# Minibinder mutations against a HAD-superfamily hydrolase

The target was a HAD-superfamily hydrolase from Halalkaliarchaeum desulfuricum.

Target sequence: MDGVLLRGRETEPWVYARAADYVIEELDLSPSDPQRELLRKHRCDEEIVAVCETLGVSLETFWERKEAHASRIENRRIRDGERTPFEDAEAVFELARDRQLGVVSNNRHETVEFVAEYLEFDEVLEYVRGRDPTVEAFRQLRKPNPHYIFEALASLDNSDGWYVGDRPKDMLAAERAGLDGIFLRRTFNQKETPDVEPTHEIDSLYELKTVLPPENDDC

Starting binder sequence: ERPNLSASYRLSLRLYREQRREDRNGDGGDRWRRLRANRANGFPVIFSFDDDDDDDYEELRRLQQQ

Modelled complex:
Amino acid sequence: MDGVLLRGRETEPWVYARAADYVIEELDLSPSDPQRELLRKHRCDEEIVAVCETLGVSLETFWERKEAHASRIENRRIRDGERTPFEDAEAVFELARDRQLGVVSNNRHETVEFVAEYLEFDEVLEYVRGRDPTVEAFRQLRKPNPHYIFEALASLDNSDGWYVGDRPKDMLAAERAGLDGIFLRRTFNQKETPDVEPTHEIDSLYELKTVLPPENDDC
Amino acid sequence: ERPNLSASYRLSLRLYREQRREDRNGDGGDRWRRLRANRANGFPVIFSFDDDDDDDYEELRRLQQQ
Repeated sequence: MDGVLLRGRETEPWVYARAADYVIEELDLSPSDPQRELLRKHRCDEEIVAVCETLGVSLETFWERKEAHASRIENRRIRDGERTPFEDAEAVFELARDRQLGVVSNNRHETVEFVAEYLEFDEVLEYVRGRDPTVEAFRQLRKPNPHYIFEALASLDNSDGWYVGDRPKDMLAAERAGLDGIFLRRTFNQKETPDVEPTHEIDSLYELKTVLPPENDDC
Repeated sequence: ERPNLSASYRLSLRLYREQRREDRNGDGGDRWRRLRANRANGFPVIFSFDDDDDDDYEELRRLQQQ
């Protein structure tokens, strides 16, 4: 599964399953087999709340610990080469010469920071933000909510900009944040149609320098 | 260690670092500061990557509109 910078569109379900098993052991919980299977899914709805209540743990505690383990497991997979950057991810280095760059992702913040460091982007990215490892962030603040995009704009001291994504929800999040959306076409999303029309569609990150307007000359 | 970075990627990284070093060492911090100021005056480019789950999009859209 392909994304924008890193191959693979999502954290695989088995990562969350193993993370749940770590929390169960860590907190000495005794779930039934059906309860364990529910806890192993990447969910925090009312059914999961009920399981946590039965086990004597708050959903917030279970979720936060599970998210931390998921990041450790996923970051080790990435370090071990199980997910690699796209070939055109190198376009970021040329863009960085002339533009403020940032990342805003629905992935866990700890993993987003790890990937930025692992790809050697920490020198070129002025802002890096994933979601908080909380129930509220997962339920309410993920894209298409513009929440984390607004945090990025505030940190970058700007009210306009470009948001590059490969999913329909990225274009809606960009619209809600007042940004221009750029929709990146990959092999896996050729049939996906955003509800919000992108300002540009591109077939590779190399095209960004062509479709982005020249920088302002204020000096 | 980063064995999964392609040779093209590593070359692009080296060229960026070399240019940044030349910018800092040439007319020094003045040139580097001007480049940063010009980037700060341009509109930012923000990347999405490694999204969680497309299957929840319609549900999230509905919940967030409440």

All structures were modelled, and every effect on binding was predicted from those models rather than measured.

## Y16→L/D52→A

With Y16→L/D52→A, predicted binding matched that of the starting design, which remained the reference. In the binder's first helix, L16 kept the tyrosine's packing against target F93 and V124 but no longer reached R97. In the loop after the binder's strand, A52 gave up a salt bridge to target R131 and lay against E10. Neither lost contact appeared essential.

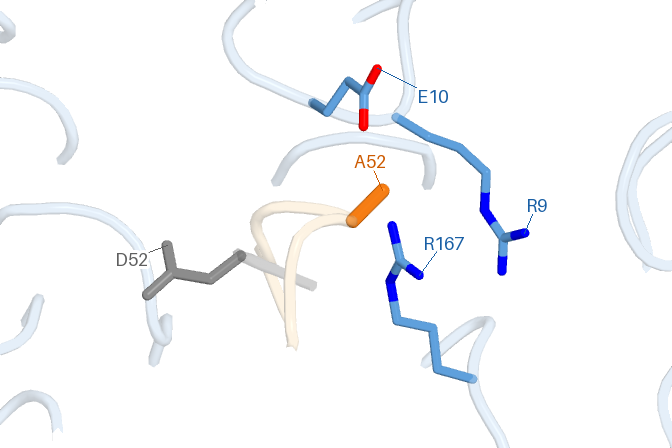
D52→A near target R9, E10 and R167, with the old binder overlaid on the new pose, the old side chain gray, the new one orange and target residues blue. Here and below, any dashes link polar atoms that lie close in one sampled model; the text goes by what most predictions agree on, which may be fewer bonds.

## D51→E/D52→E/Y57→N

Computed binding held steady for D51→E/D52→E/Y57→N, leaving the reference in place. Binder E51 took over the salt bridge to target R131, abandoning K143 and R167 but escaping the like charges of D166 and D170. E52 moved against target E10. In the third helix, N57 lost the tyrosine's packing on target P144, P168, K169 and L172. The contacts did not explain why this cost so little.

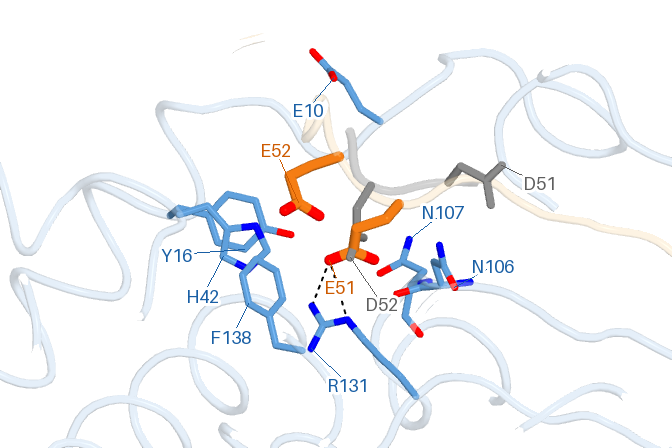
D51→E/D52→E among target E10, H42, R131 and F138.

## P3→D/R39→L/P44→S

Predicted binding was weaker for P3→D/R39→L/P44→S, which had no reliable pose and was dropped. Binder P3 had only grazed target Y118, whereas R39, in the second helix, had formed a salt bridge with target E126. Binder P44, just before the strand, had nestled against target Q100, L156, N158 and G161. A flexible serine may have loosened the entry to the strand, although no mutation was tested alone.

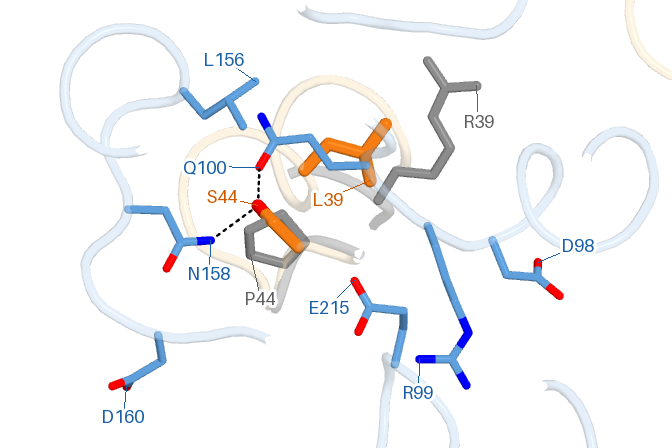
R39→L/P44→S near target D98, R99, Q100 and L156.

## R17→S/D54→E

R17→S/D54→E left computed binding about level and was not retained. Shortening R17 in the binder's first helix removed salt bridges to target E120 and E123. In the acidic loop, E54 preserved the bridge to target R167 and no longer sat close to E192. Exposed salt bridges compete with water and often contribute little, which may explain the tolerance.

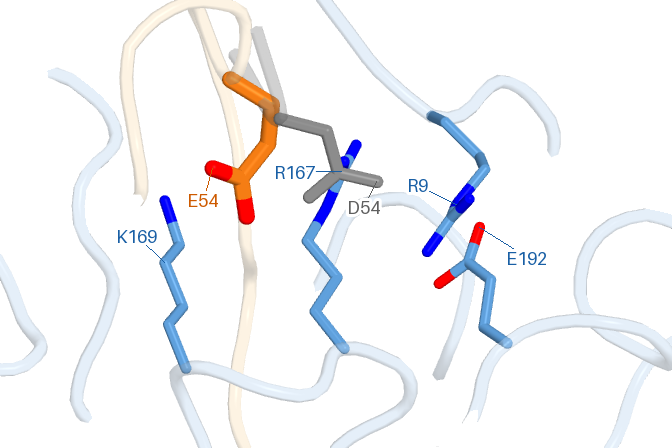
D54→E with target R9, R167, K169 and E192.

## R2→H/S12→A/G42→N

Predicted binding was stronger with R2→H/S12→A/G42→N, and this variant became the reference. Binder G42, in the loop before the strand, had made little contact; N42 hydrogen-bonded to the backbone of target D98 and packed against R99 and E215. Near the N-terminus, H2 stayed on target Y118 but lost the salt bridge to E120. A12 touched the target as lightly as serine had, though alanine favors a helix. The new contacts of N42 offered a plausible, unproven explanation.

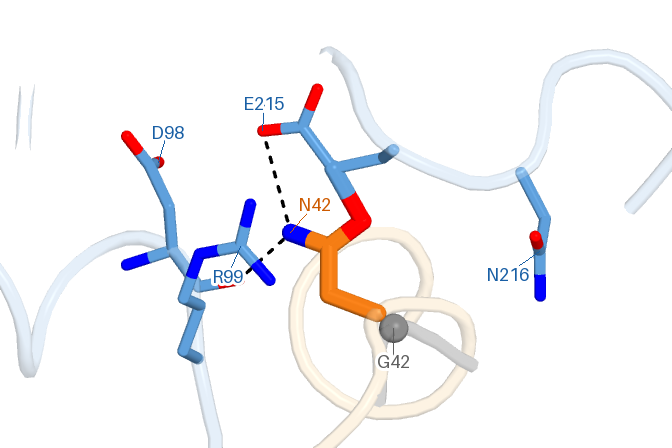
G42→N beside target D98, R99, E215 and N216.

## L5→F/Y9→N

L5→F/Y9→N sent computed binding sharply down and was discarded, with no dependable pose found. Y9, in the binder's first helix, had packed against target A89, E90, F93 and F121 and hydrogen-bonded to the backbone of L119. A small, polar asparagine probably could not fill that largely nonpolar site. Phenylalanine at binder loop position 5 may also have been too bulky where leucine had rested on target P85.

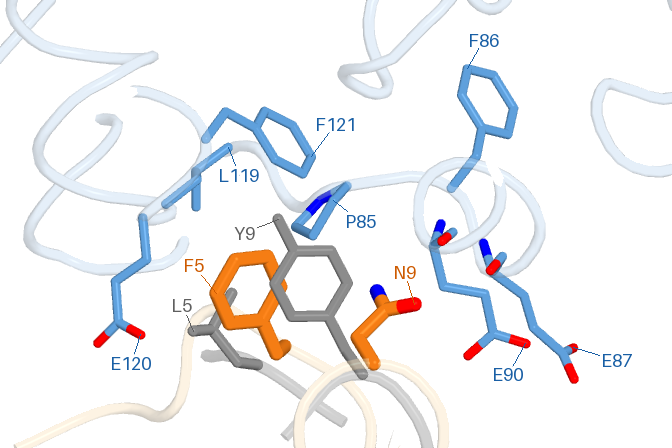
L5→F/Y9→N near target P85, E90, L119 and F121.

## F43→P/F49→L/D50→F

Computed binding went up with F43→P/F49→L/D50→F, and all three mutations entered the reference. Just beyond the binder's strand, D50 had paired with target K143 and R167 while lying near the like charge of D170. F50 instead packed against target L6, I78, R83, N107 and T111, suggesting that the ring had found a partly hydrophobic pocket. Binder L49 kept nonpolar contact with target L5 and V112 and added V115. Before the strand, P43 lay on target W162 rather than D160. Individual contributions were unresolved.

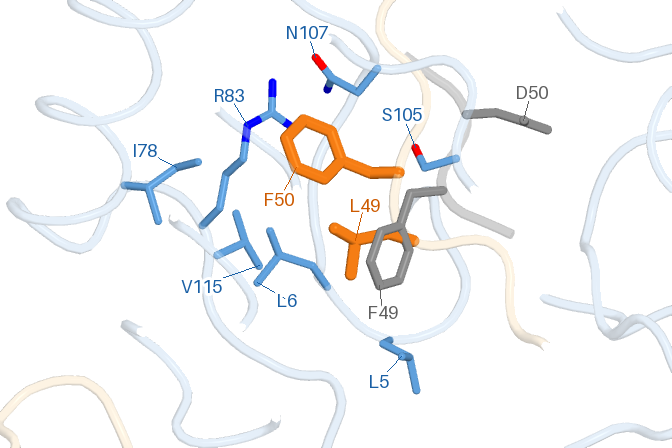
F49→L/D50→F among target L5, L6, I78 and V115, with the old binder overlaid on the new pose.

## H2→Q/N41→V/V45→I

No clear change in predicted binding followed H2→Q/N41→V/V45→I, so the reference stood. In the binder's strand, I45 kept the backbone hydrogen bonds to target Q100 and G102 and extended its packing to L95, R99, W162 and L212. Binder V41 touched target N216, while Q2 stayed on target Y118 without histidine's hydrogen bond. The extra packing brought no net benefit.

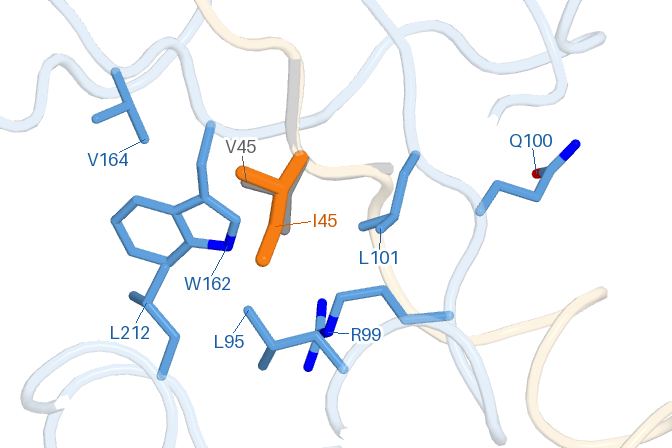
V45→I among target L95, L101, W162 and L212.

## Q19→R/R39→P/D53→E

Q19→R/R39→P/D53→E was neutral for computed binding and was set aside. R19, in the binder's first helix, placed a positive charge beside target R97. Binder P39 lost the bridge to target E126 and met D157 and N158 instead. In the acidic loop, E53 exchanged bridges to target R142 and K169 for contacts with H42 and F138. These charge pairs seemed replaceable, making the loss of binder R39 a less likely cause of the earlier setback.

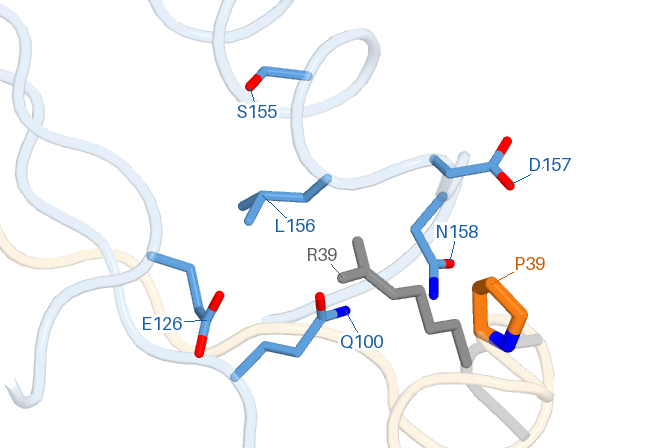
R39→P near target Q100, E126, D157 and N158.

## R39→Q/I46→E/F47→M

Predicted binding was much weaker for R39→Q/I46→E/F47→M, which could not be placed with confidence and was rejected. Binder I46 and F47 had paired through their backbones with target strands on both sides. I46 had packed against target V103, V104, L156 and Y163, and F47 against a pocket including V92, L101, V164 and L208. Burying a glutamate was probably costly, and methionine may have filled the pocket less well. Binder R39 had already proved replaceable.

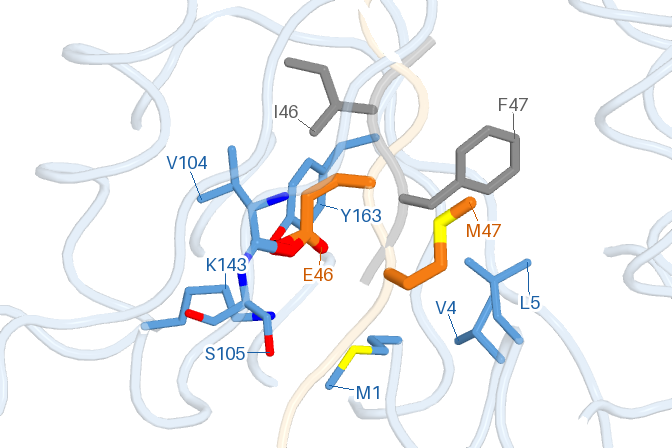
I46→E/F47→M near target V4, L5, V104 and Y163.

## N38→R/S48→D

N38→R/S48→D made predicted binding stronger and became the reference. In the binder's second helix, N38 had touched target C219, whereas R38 formed a salt bridge with D98. At the strand's end, D48 turned serine's hydrogen bond to target K143 into a salt bridge and kept the backbone pairing with V164. The new charge pairs apparently outweighed the closeness of D48 to target D166 and D170.

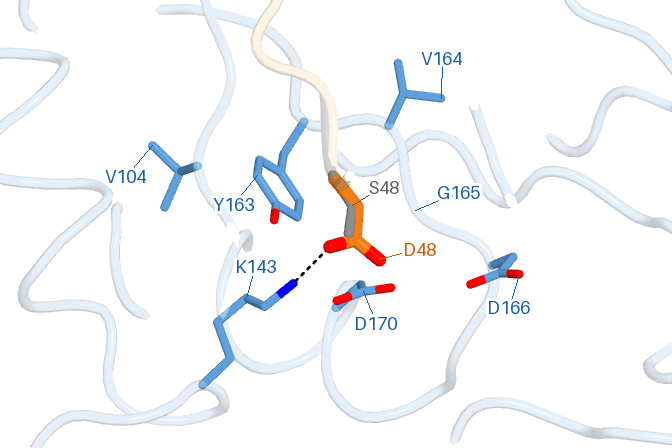
S48→D with target K143, Y163, D166 and D170.

## P44→Y/V45→W/L49→E

Computed binding went down steeply for P44→Y/V45→W/L49→E; no trustworthy pose emerged, and the reference was kept. Binder P44 had fitted against target Q100 and L156, and V45 against L101 and W162, so large aromatic replacements may have crowded the strand. E49 put a charge where leucine had met target L5, V112 and V115. Any of these could have been responsible.

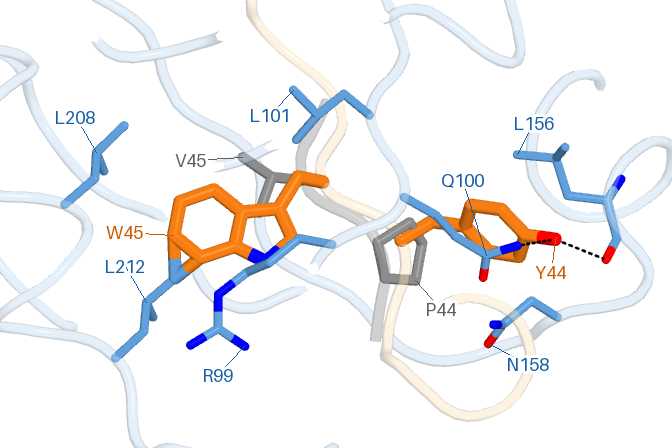
P44→Y/V45→W near target Q100, L101, L156 and L212.

## H2→N/Y16→F

With H2→N/Y16→F, computed binding went up, and both mutations were carried forward. Binder N2 retained histidine's packing and hydrogen bond with target Y118 and added a bond from its own backbone to E120. Binder F16 kept the packing on target F93, A96 and V124 and also reached E123. Removing the hydroxyl may have suited this mostly nonpolar patch, but leucine had brought no gain there earlier, so the benefit could equally have come from N2.

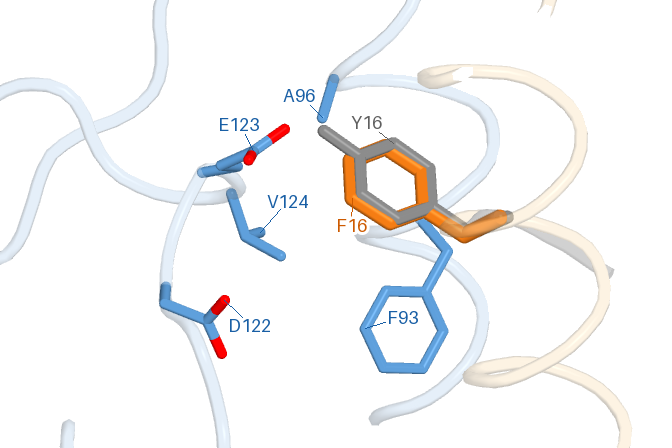
Y16→F against target F93, A96, E123 and V124.

## N2→G/N4→D/D23→V

Predicted binding became far weaker with N2→G/N4→D/D23→V, which was not kept. Binder G2 lost the hydrogen bonds to target Y118 and E120. Binder N4 had bonded to the backbone of target R79 and packed on G81 and Y118; D4, whose side chain could not donate that bond, merely brushed P85. In the first helix, V23 lost a salt bridge to target R97. Release of the binder's N-terminal loop was a likely contributor.

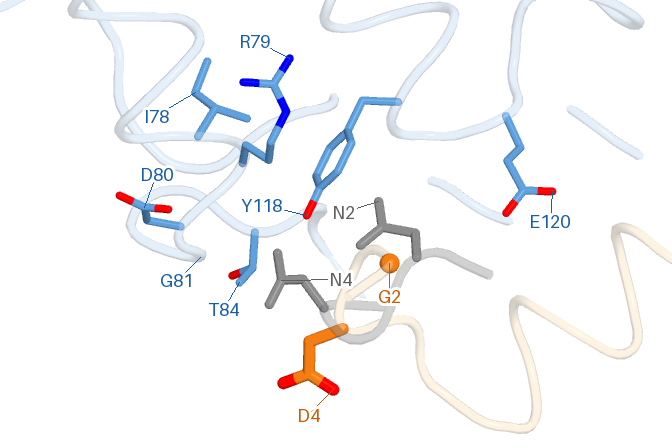
N2→G/N4→D near target R79, G81, Y118 and E120.

## F47→H/D55→E/L60→A

F47→H/D55→E/L60→A brought computed binding down, and the reference stayed. Binder H47 preserved the backbone pairing with target G102 and V104 but lost packing on L5, V92, L101 and L208, suggesting that a smaller, polar ring suited this pocket poorly. Losses elsewhere may have contributed: binder E55 gave up salt bridges to target R142 and K169, and A60, in the third helix, no longer reached target R142.

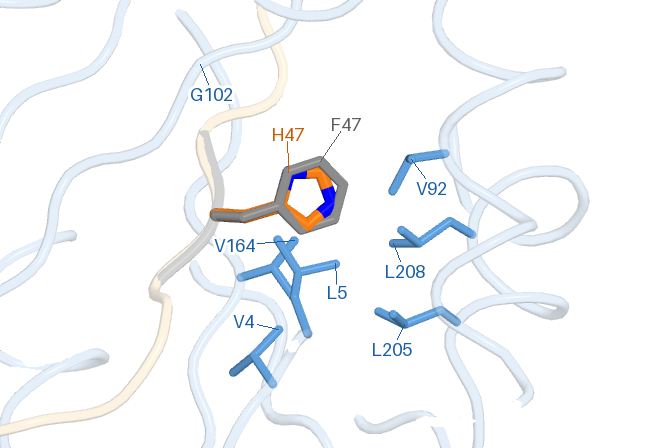
F47→H among target L5, V92, V164 and L208.

## V45→I/R61→N

Predicted binding barely moved with V45→I/R61→N, which was not adopted. Binder I45 again added packing on target L95 and R99 without a net gain, suggesting that valine was sufficient. In the third helix, N61 traded a salt bridge to target D195 and packing on L172 for a hydrogen bond to R176 and contact with P144.

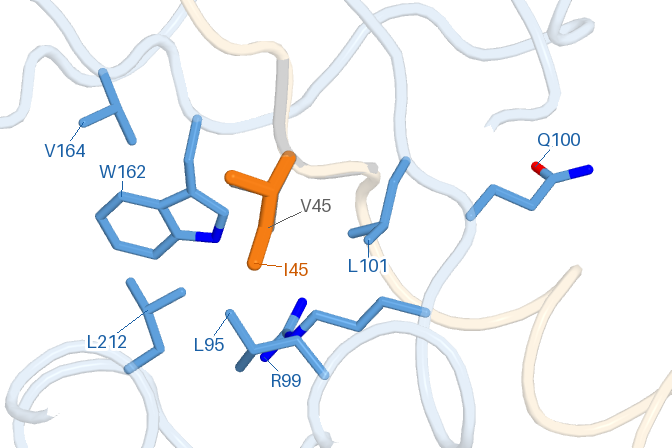
V45→I with target L95, R99, L101 and W162.

## N41→E/I46→Y

For N41→E/I46→Y, computed binding was essentially unchanged, and the reference was retained. Binder position 41 went from slight contact with target C219 to no lasting contact. Binder Y46 kept the backbone pairing with target W162 and V164, while its ring left V103 and V104 for A152, L153, L156 and L179. The site evidently had room for a larger, uncharged side chain.

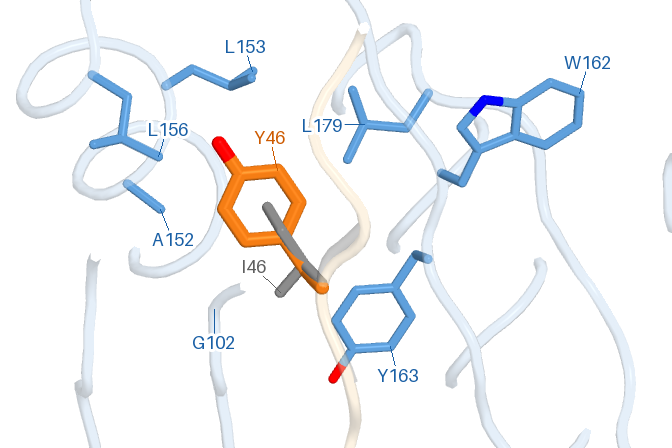
I46→Y among target A152, L153, L156 and L179.

## What the predictions favored

The best design was the reference established by H2→N/Y16→F. It differed from the start by R2→N/S12→A/Y16→F/N38→R/G42→N/F43→P/S48→D/F49→L/D50→F, and its predicted binding was far stronger, with a confidently modelled interface.

Final binder sequence: ENPNLSASYRLALRLFREQRREDRNGDGGDRWRRLRARRANNPPVIFDLFDDDDDDYEELRRLQQQ

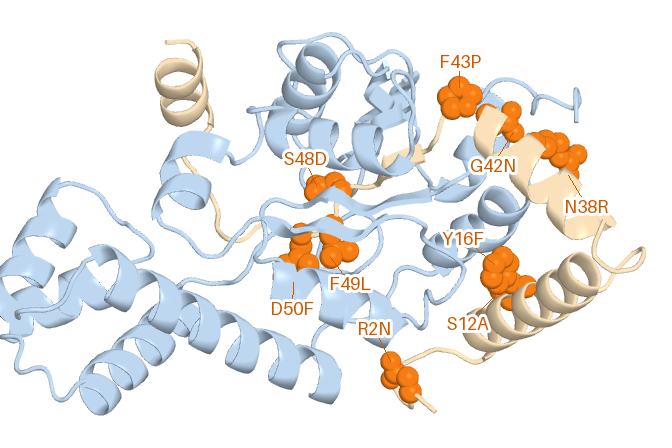
The final complex, with the target pale blue, the binder pale orange and side chains that differ from the start as orange spheres.

Above all, the predictions favored a hydrophobic binder strand paired between the target's strands. It was best served by proline at binder position 44, valine or isoleucine at 45, isoleucine or tyrosine at 46 and phenylalanine at 47, followed by L49 and F50 in neighboring pockets. Binder Y9 and a nonpolar residue at 16 covered the patch around target F93, while N2 and N4 held the N-terminal loop by hydrogen bonds. Binder R38, N42 and D48 supplied polar partners for target D98 and K143.

Since mutations came in groups, these preferences remained inferences. Charge pairs at binder positions 17, 39, 51 to 53 and 61 appeared flexible. The predictions argued against charges at binder positions 46 and 49, small or polar replacements at 9 and 47, bulky rings at 44 and 45, and stripping the N-terminal loop of its hydrogen bonds.